The binder covers a surface of an M67 family peptidase from Chloroflexota made up of one face of a helix, a neighboring strand and nearby loops. Nonpolar side chains lie toward the middle of this patch, with charged ones around them.

Target sequence: MRCLGCSDLDAMSVVFRLRKKHWQQMRADAAHKAPEEACGLVAGLEGTSTKVYAVENSLHSPVKFRMDAQQQVDAFLKIEKKGWELAAIYHSHPNGPETPSITDIAEAAYPDVIHLIWSGLNGEWQCRGFIIRQGAFVEIGLEVLDQE

Starting design, an 85-residue helical minibinder: MEREFREEKRRGLRQLRYLFAIFKNAFAEIREGEPEDWEADLEDPDSILETFSEYLDNEAMYELFESDPEKLQRIRRILLSFARR

Folding the sequences together gives this model.
Amino acid sequence: MRCLGCSDLDAMSVVFRLRKKHWQQMRADAAHKAPEEACGLVAGLEGTSTKVYAVENSLHSPVKFRMDAQQQVDAFLKIEKKGWELAAIYHSHPNGPETPSITDIAEAAYPDVIHLIWSGLNGEWQCRGFIIRQGAFVEIGLEVLDQE
Amino acid sequence: MEREFREEKRRGLRQLRYLFAIFKNAFAEIREGEPEDWEADLEDPDSILETFSEYLDNEAMYELFESDPEKLQRIRRILLSFARR
Repeated sequence: MRCLGCSDLDAMSVVFRLRKKHWQQMRADAAHKAPEEACGLVAGLEGTSTKVYAVENSLHSPVKFRMDAQQQVDAFLKIEKKGWELAAIYHSHPNGPETPSITDIAEAAYPDVIHLIWSGLNGEWQCRGFIIRQGAFVEIGLEVLDQE
Repeated sequence: MEREFREEKRRGLRQLRYLFAIFKNAFAEIREGEPEDWEADLEDPDSILETFSEYLDNEAMYELFESDPEKLQRIRRILLSFARR
């Protein structure tokens, strides 16, 4: 049984595990780049993050992001060389929203990758994960691992 | 053994799709518009590779890498590795 965009069973079964170090690296990047949107790639293996690759937002914008194409390709090549996979991409919304924006949904090009959204509302950074496709999104679970 | 081969094939297809999406977005930025011929059946690696092969010598590919032939060679090697799988 399948619905448009994503089945409830697929979304409910997806949990991405973030090592605490990688979670902290993304948060630091988002905070450092504010008020501009930060972005980058997250490598993984077997559902767990292995490395964060912060990349330049070529738009240098507080409300849009576009990963620098050369840095994005360079990160992908490094991930491939390590035998890892591209598990997620991240970007930040320094002033919200906490969910994917209309632009994020319209321009989503990575159907098999998790989208991590860092929101900085009220001076506090939080991260939520989503699958984005076909004009919609579904939230997935994130588990932050303490020492792994 | 067969489960490992199927999983390796699925991983390879995901990697190829990620690369396809990265380049599609990059080409849209360079040309300030949607690429007209950048279409493929994402469930078919040969369809993806055919689209890439049509663009490997394209001016947009050279613009993307600012005439960096080492990066282009690395991309070509990755694409060839998928073609042999």

All structures and effects on binding described here come from calculation, not experiment. Mutations are always in the binder, and the starting design is the first lead.

## Design 1

What does Gln15Glu + Ala26Trp do in helix 1?

Prediction: It ranks worse than the start. Position 15 trades a hydrogen bond to the target's Trp84 backbone for contact with Phe76; glutamate lacks glutamine's amide donor. Trp26 settles against target Ala69, but binder Ile22 and Phe23 lose nonpolar contacts, possibly outweighing that gain.

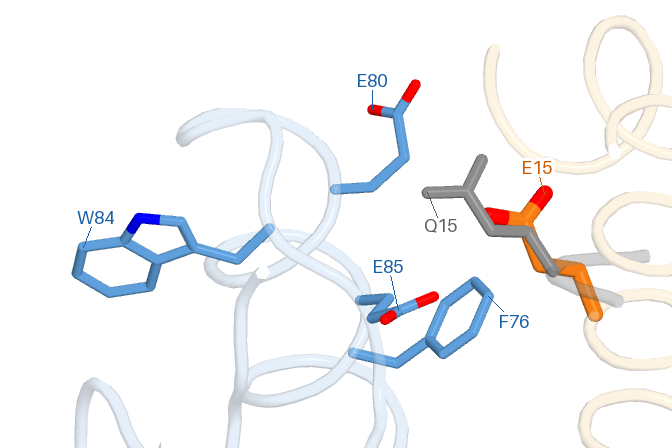
Gln15Glu near target Phe76 and Trp84, with the old side chain gray, the new one orange and target residues blue. These views use one predicted model apiece and draw its polar contacts as dashes; the description keeps to bonds found in a majority of the models.

## Design 2

How does Arg14Asn + Phe65Ile fare?

Prediction: Affinity is computed to be far lower, with no reliable binding geometry. Neutral asparagine cannot reproduce arginine's salt bridge to target Glu85, and isoleucine in helix 3 may not reach Val73 as the ring does.

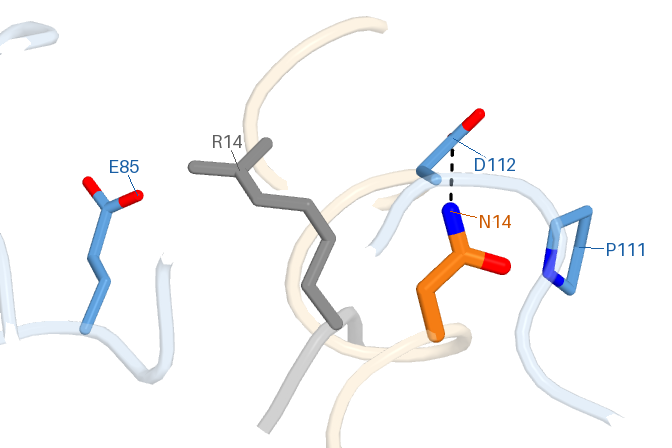
Arg14Asn beside target Glu85 and Asp112.

## Design 3

What about two leucines, Asn25Leu + Arg74Leu?

Prediction: The pair is disfavored, and its placement is uncertain. Leucine cannot make Asn25's hydrogen bond to target Tyr110. In helix 4, it replaces an arginine that already rests against target Leu77.

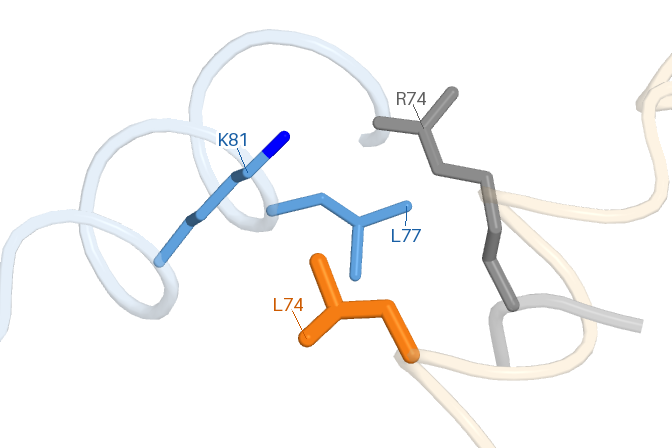
Arg74Leu with target Leu77 and Lys81.

## Design 4

What follows from Leu19Asp + Glu66Asp?

Prediction: The design ranks far worse and cannot be placed reliably. Leu19 lies against target Phe76, where burying a charge is probably costly. The loop side chain touching target Gln70 also shortens.

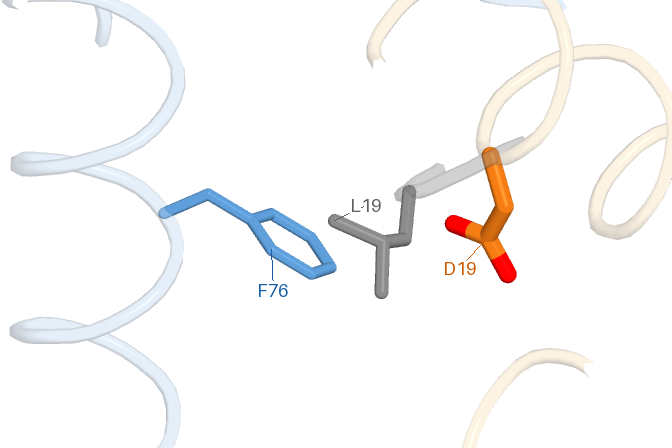
Leu19Asp next to target Phe76.

## Design 5

Does Glu29Asp + Glu66Asn matter?

Prediction: The ranking is essentially unchanged, so the lead stays. Asp29 gives up a hydrogen bond to target Ser58 but forms a salt bridge with target Arg66. Binder positions 64 and 66 lose their hold on Gln70. Gains and losses may cancel.

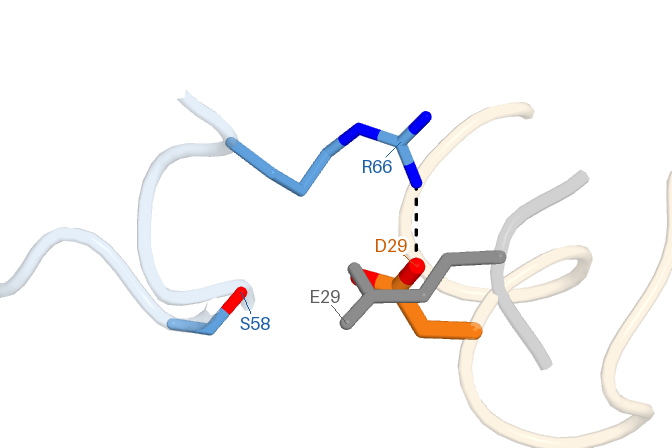
Glu29Asp with target Ser58 and Arg66.

## Design 6

How is Phe23Tyr + Ile78Phe received?

Prediction: The effect is strongly negative, leaving no dependable model of the complex. A hydroxyl joins the ring that meets target Val73, and a bulkier group replaces the isoleucine against Glu80. Crowding is possible at either site.

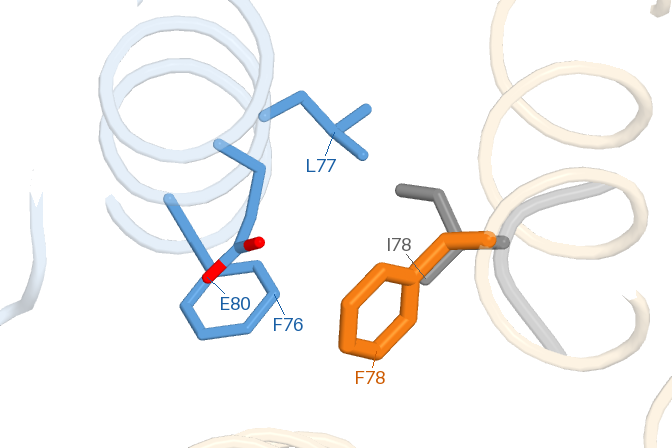
Ile78Phe near target Leu77 and Glu80.

## Design 7

What happens with Ala21Lys + Ile75Phe?

Prediction: The calculation strongly disfavors it and settles on no clear pose. Ala21 touches target Tyr110 and Ile75 touches Leu77; the larger replacements may not fit.

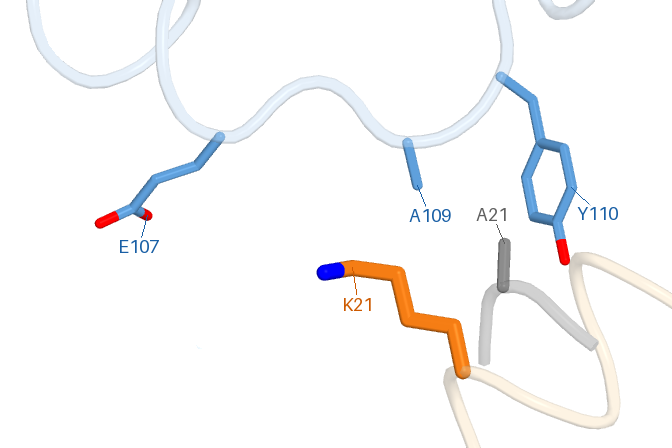
Ala21Lys beside target Ala109 and Tyr110.

## Design 8

Where does Gln15Met + Arg74Leu rank?

Prediction: Far worse than the lead, with the binding mode unresolved. Methionine cannot donate Gln15's hydrogen bond to the target's Trp84 backbone. Arg74Leu appears in a second losing pair, though neither isolates it.

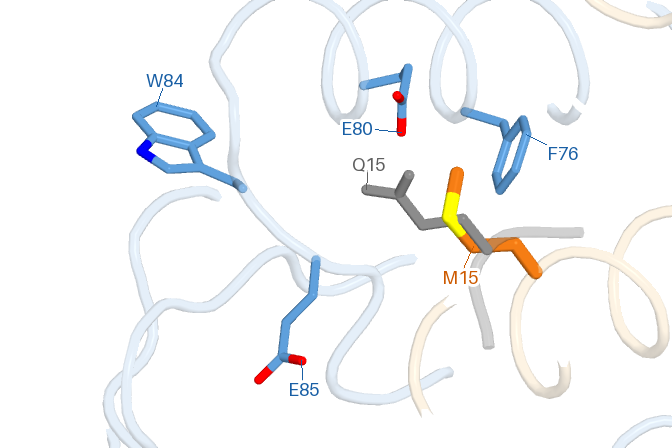
Gln15Met near target Trp84 and Glu85.

## Design 9

What is the effect of Ile22His + Glu29Gln?

Prediction: Binding is expected to be severely impaired, and no trustworthy pose emerges. Ile22 nestles among target Gln72, Phe76 and Tyr110, a setting that probably suits polar histidine poorly. Gln29 also removes a negative charge beside target Arg66.

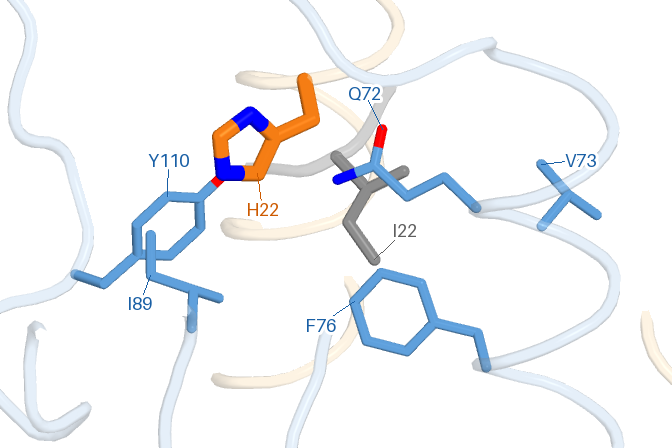
Ile22His among target Gln72, Phe76 and Tyr110.

## Design 10

What comes of Tyr18Trp + Leu64Ile?

Prediction: It ranks about level with the lead and is not kept. Tyr18's hydrogen bonds to the target backbone at Leu86 and Asp112 give way to tryptophan packing against Leu41, Phe76, Ile79, Leu86 and Tyr110. In helix 3, Ile64 only grazes target Ala69 and Gln70, perhaps offsetting any benefit.

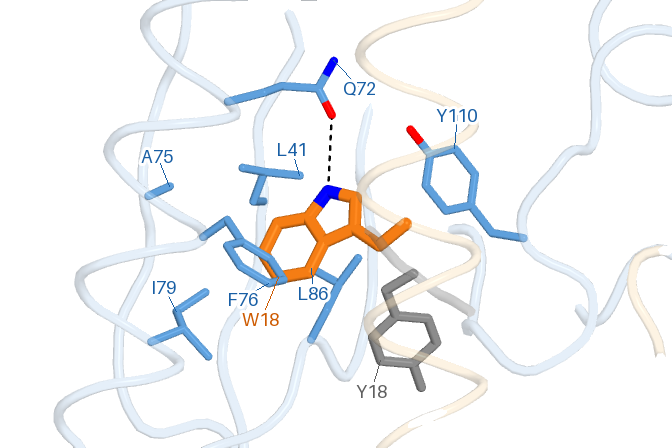
Tyr18Trp among target Leu41, Phe76, Ile79, Leu86 and Tyr110.

## Design 11

How do the aromatics of Glu29Phe + Phe65Trp perform?

Prediction: Computed affinity is much lower, and the docking is uncertain. Phenylalanine cannot keep Glu29's hydrogen bond to target Ser58, while tryptophan may be too large against Val73.

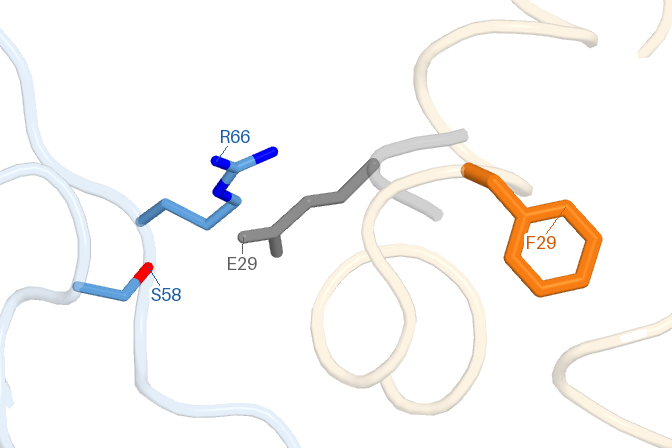
Glu29Phe with target Ser58 and Arg66.

## Design 12

What does Ala21Gln + Phe23Lys bring?

Prediction: A large negative effect, without a convincing pose. Glutamine adds bulk beside target Tyr110, and lysine brings a charge to nonpolar Val73. Either could be responsible.

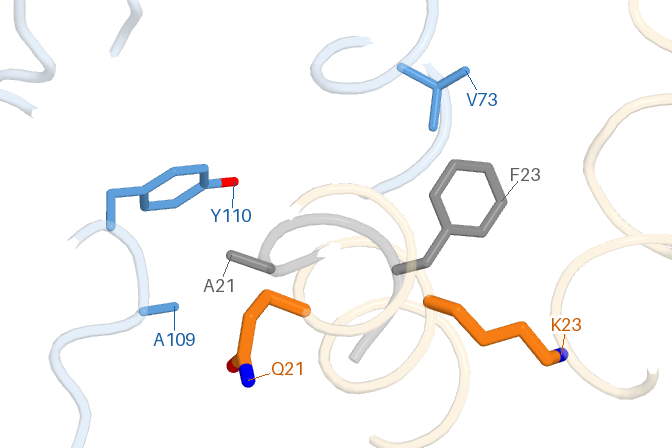
Ala21Gln + Phe23Lys near target Val73, Ala109 and Tyr110.

## Design 13

How does Tyr18Ala + Leu64Phe compare?

Prediction: It ranks better and becomes the current lead. Ala18 retains only contact with target Leu86, giving up both of tyrosine's hydrogen bonds. Phe64 keeps the Ala69 contact and backbone hydrogen bond to Gln70, and adds packing on target Gln70 and Val73. Fuller coverage of the target helix plausibly helps, but the mutations are not tested separately.

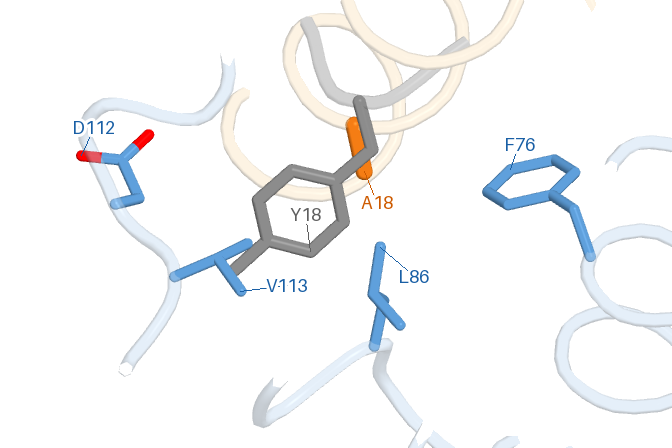
Tyr18Ala with target Phe76, Leu86 and Asp112.

## Design 14

What does Asn25Gln + Phe82Tyr do to this lead?

Prediction: It ranks far worse, with no secure placement. In the current lead, Asn25 hydrogen-bonds to target Gln72, and an extra methylene could misalign the amide. Phe82 has no lasting target contact, so any effect there may be indirect.

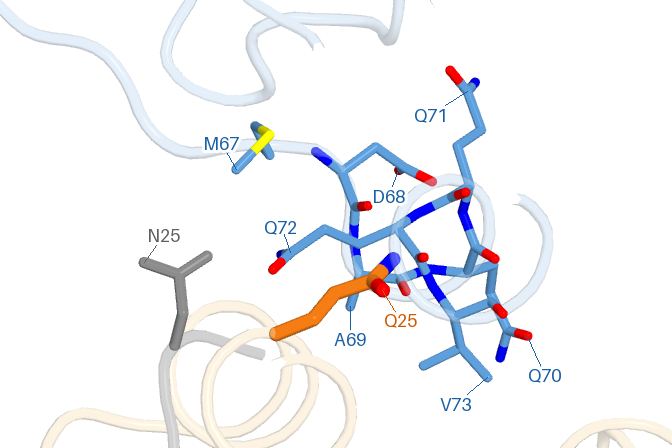
Asn25Gln, laid onto the earlier design's pose, near target Met67, Ala69 and Gln72.

## Design 15

What results from Ile22Met + Ile78Val?

Prediction: The pair is heavily disfavored and its pose is in doubt. Flexible methionine may fit less snugly than branched isoleucine among target Gln72, Val73, Phe76 and Tyr110. Valine offers less surface to Glu80.

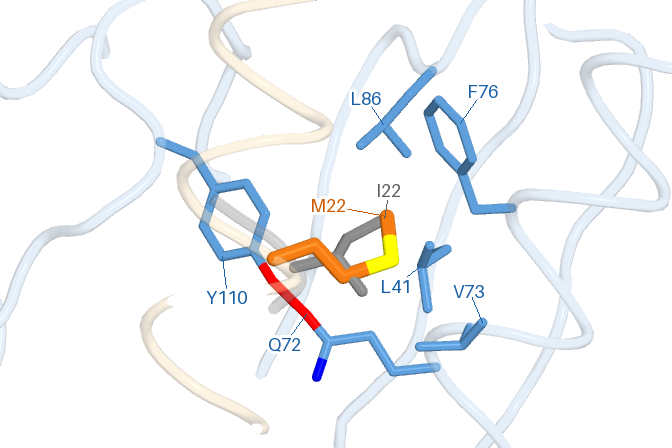
Ile22Met among target Gln72, Val73, Phe76 and Tyr110.

## Design 16

What changes with Phe23Leu + Glu32Gly?

Prediction: Binding is predicted to improve greatly, and both mutations join the current lead. Leu23 loses steady contact with target Val73, and loop position 32 has none before or after. Binder Asn25 gains a hydrogen bond to the target's Met67 backbone, while Ala26, Glu29 and Ile75 lose packing. These contacts do not explain so large a gain; helix 1 may seat differently.

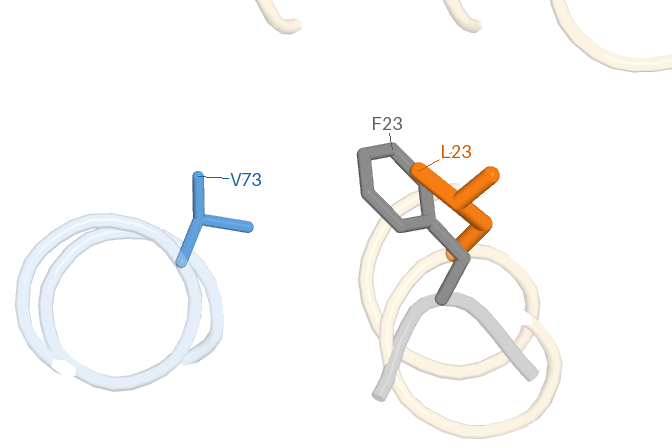
Phe23Leu beside target Val73.

## Design 17

How does Leu19Ala + Ala21Gln turn out?

Prediction: Modelled affinity is far lower than the current lead's. Ala19 still touches target Phe76, but with a smaller side chain. Position 21 shifts from target Ala109 and Tyr110 to Tyr110 and Pro111, and Asn25 loses its bond to Met67, suggesting a slight displacement of helix 1.

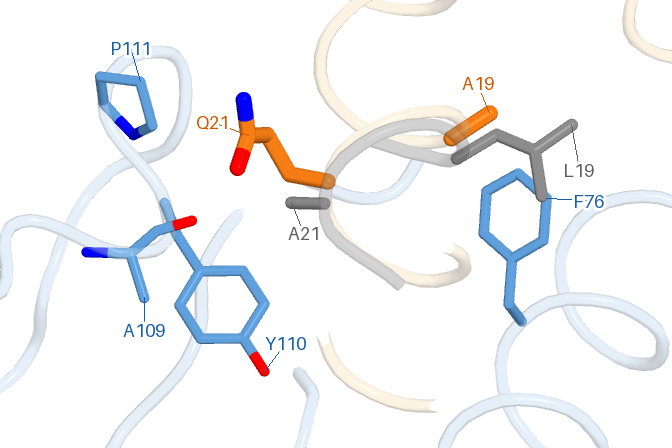
Leu19Ala + Ala21Gln near target Phe76, Ala109, Tyr110 and Pro111.

## Design 18

What is the verdict on Ile22Met + Leu49Glu?

Prediction: It ranks far worse. Met22 reaches target Tyr110 but leaves Val73, as does binder Phe64. Binder Arg17 loses packing on target Asp112, although Gln15 and Ile75 gain contacts. Position 49, in helix 2, has no steady target contact, so its new charge might instead disturb the binder's fold.

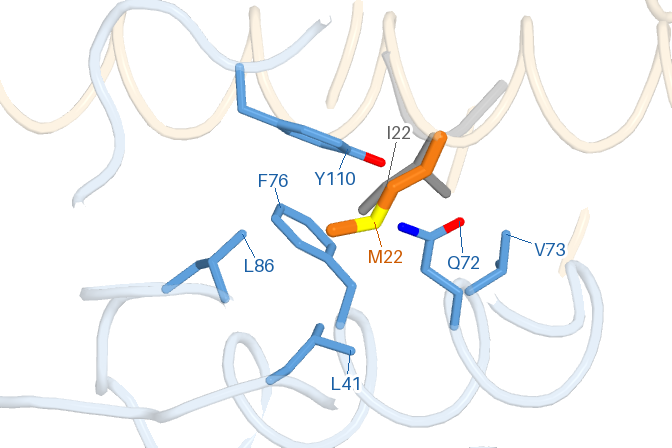
Ile22Met with target Val73, Phe76 and Tyr110.

## What this target wants

The best design overall is design 16, carrying Tyr18Ala + Phe23Leu + Glu32Gly + Leu64Phe. It ranks far better than the start, and its interface is predicted with confidence.

Final sequence: MEREFREEKRRGLRQLRALFAILKNAFAEIRGGEPEDWEADLEDPDSILETFSEYLDNEAMYEFFESDPEKLQRIRRILLSFARR

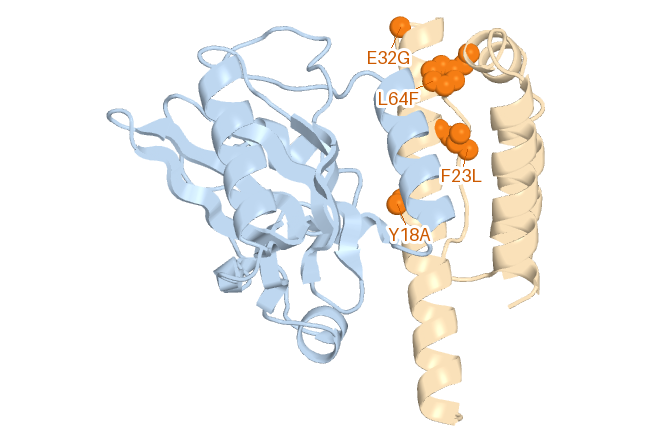
The final complex, with the target pale blue, the binder pale orange and side chains that differ from the start as orange spheres.

Because mutations come in pairs, preferences at single positions are inferences. The predictions favor nonpolar coverage of the target helix: binder Leu19 and Ile22 on Phe76, and Ile22, Phe64 and Phe65 on Val73. Small Ala21 suits the target's Ala109 and Tyr110. Positions 18 and 23 need not be aromatic.

Around this center, the favored design pairs positive charges with target acids: binder Arg14 with Glu85, Arg17 with Asp112 and Lys71 with Asp74. Its amides supply hydrogen bonds, from Gln15 to the target's Leu86 backbone and from Asn25 to Arg66, Gln72 and the Met67 backbone. Binder Arg74 and Ile78 hold the target helix at Leu77 and Glu80.

The predictions argue against charged or polar groups at binder positions 19, 22 and 23, methionine at 22, shrinking 19, enlarging 21, 75 or 78, and replacing Arg14, Gln15, Asn25, Phe65 or Arg74 with the alternatives tried.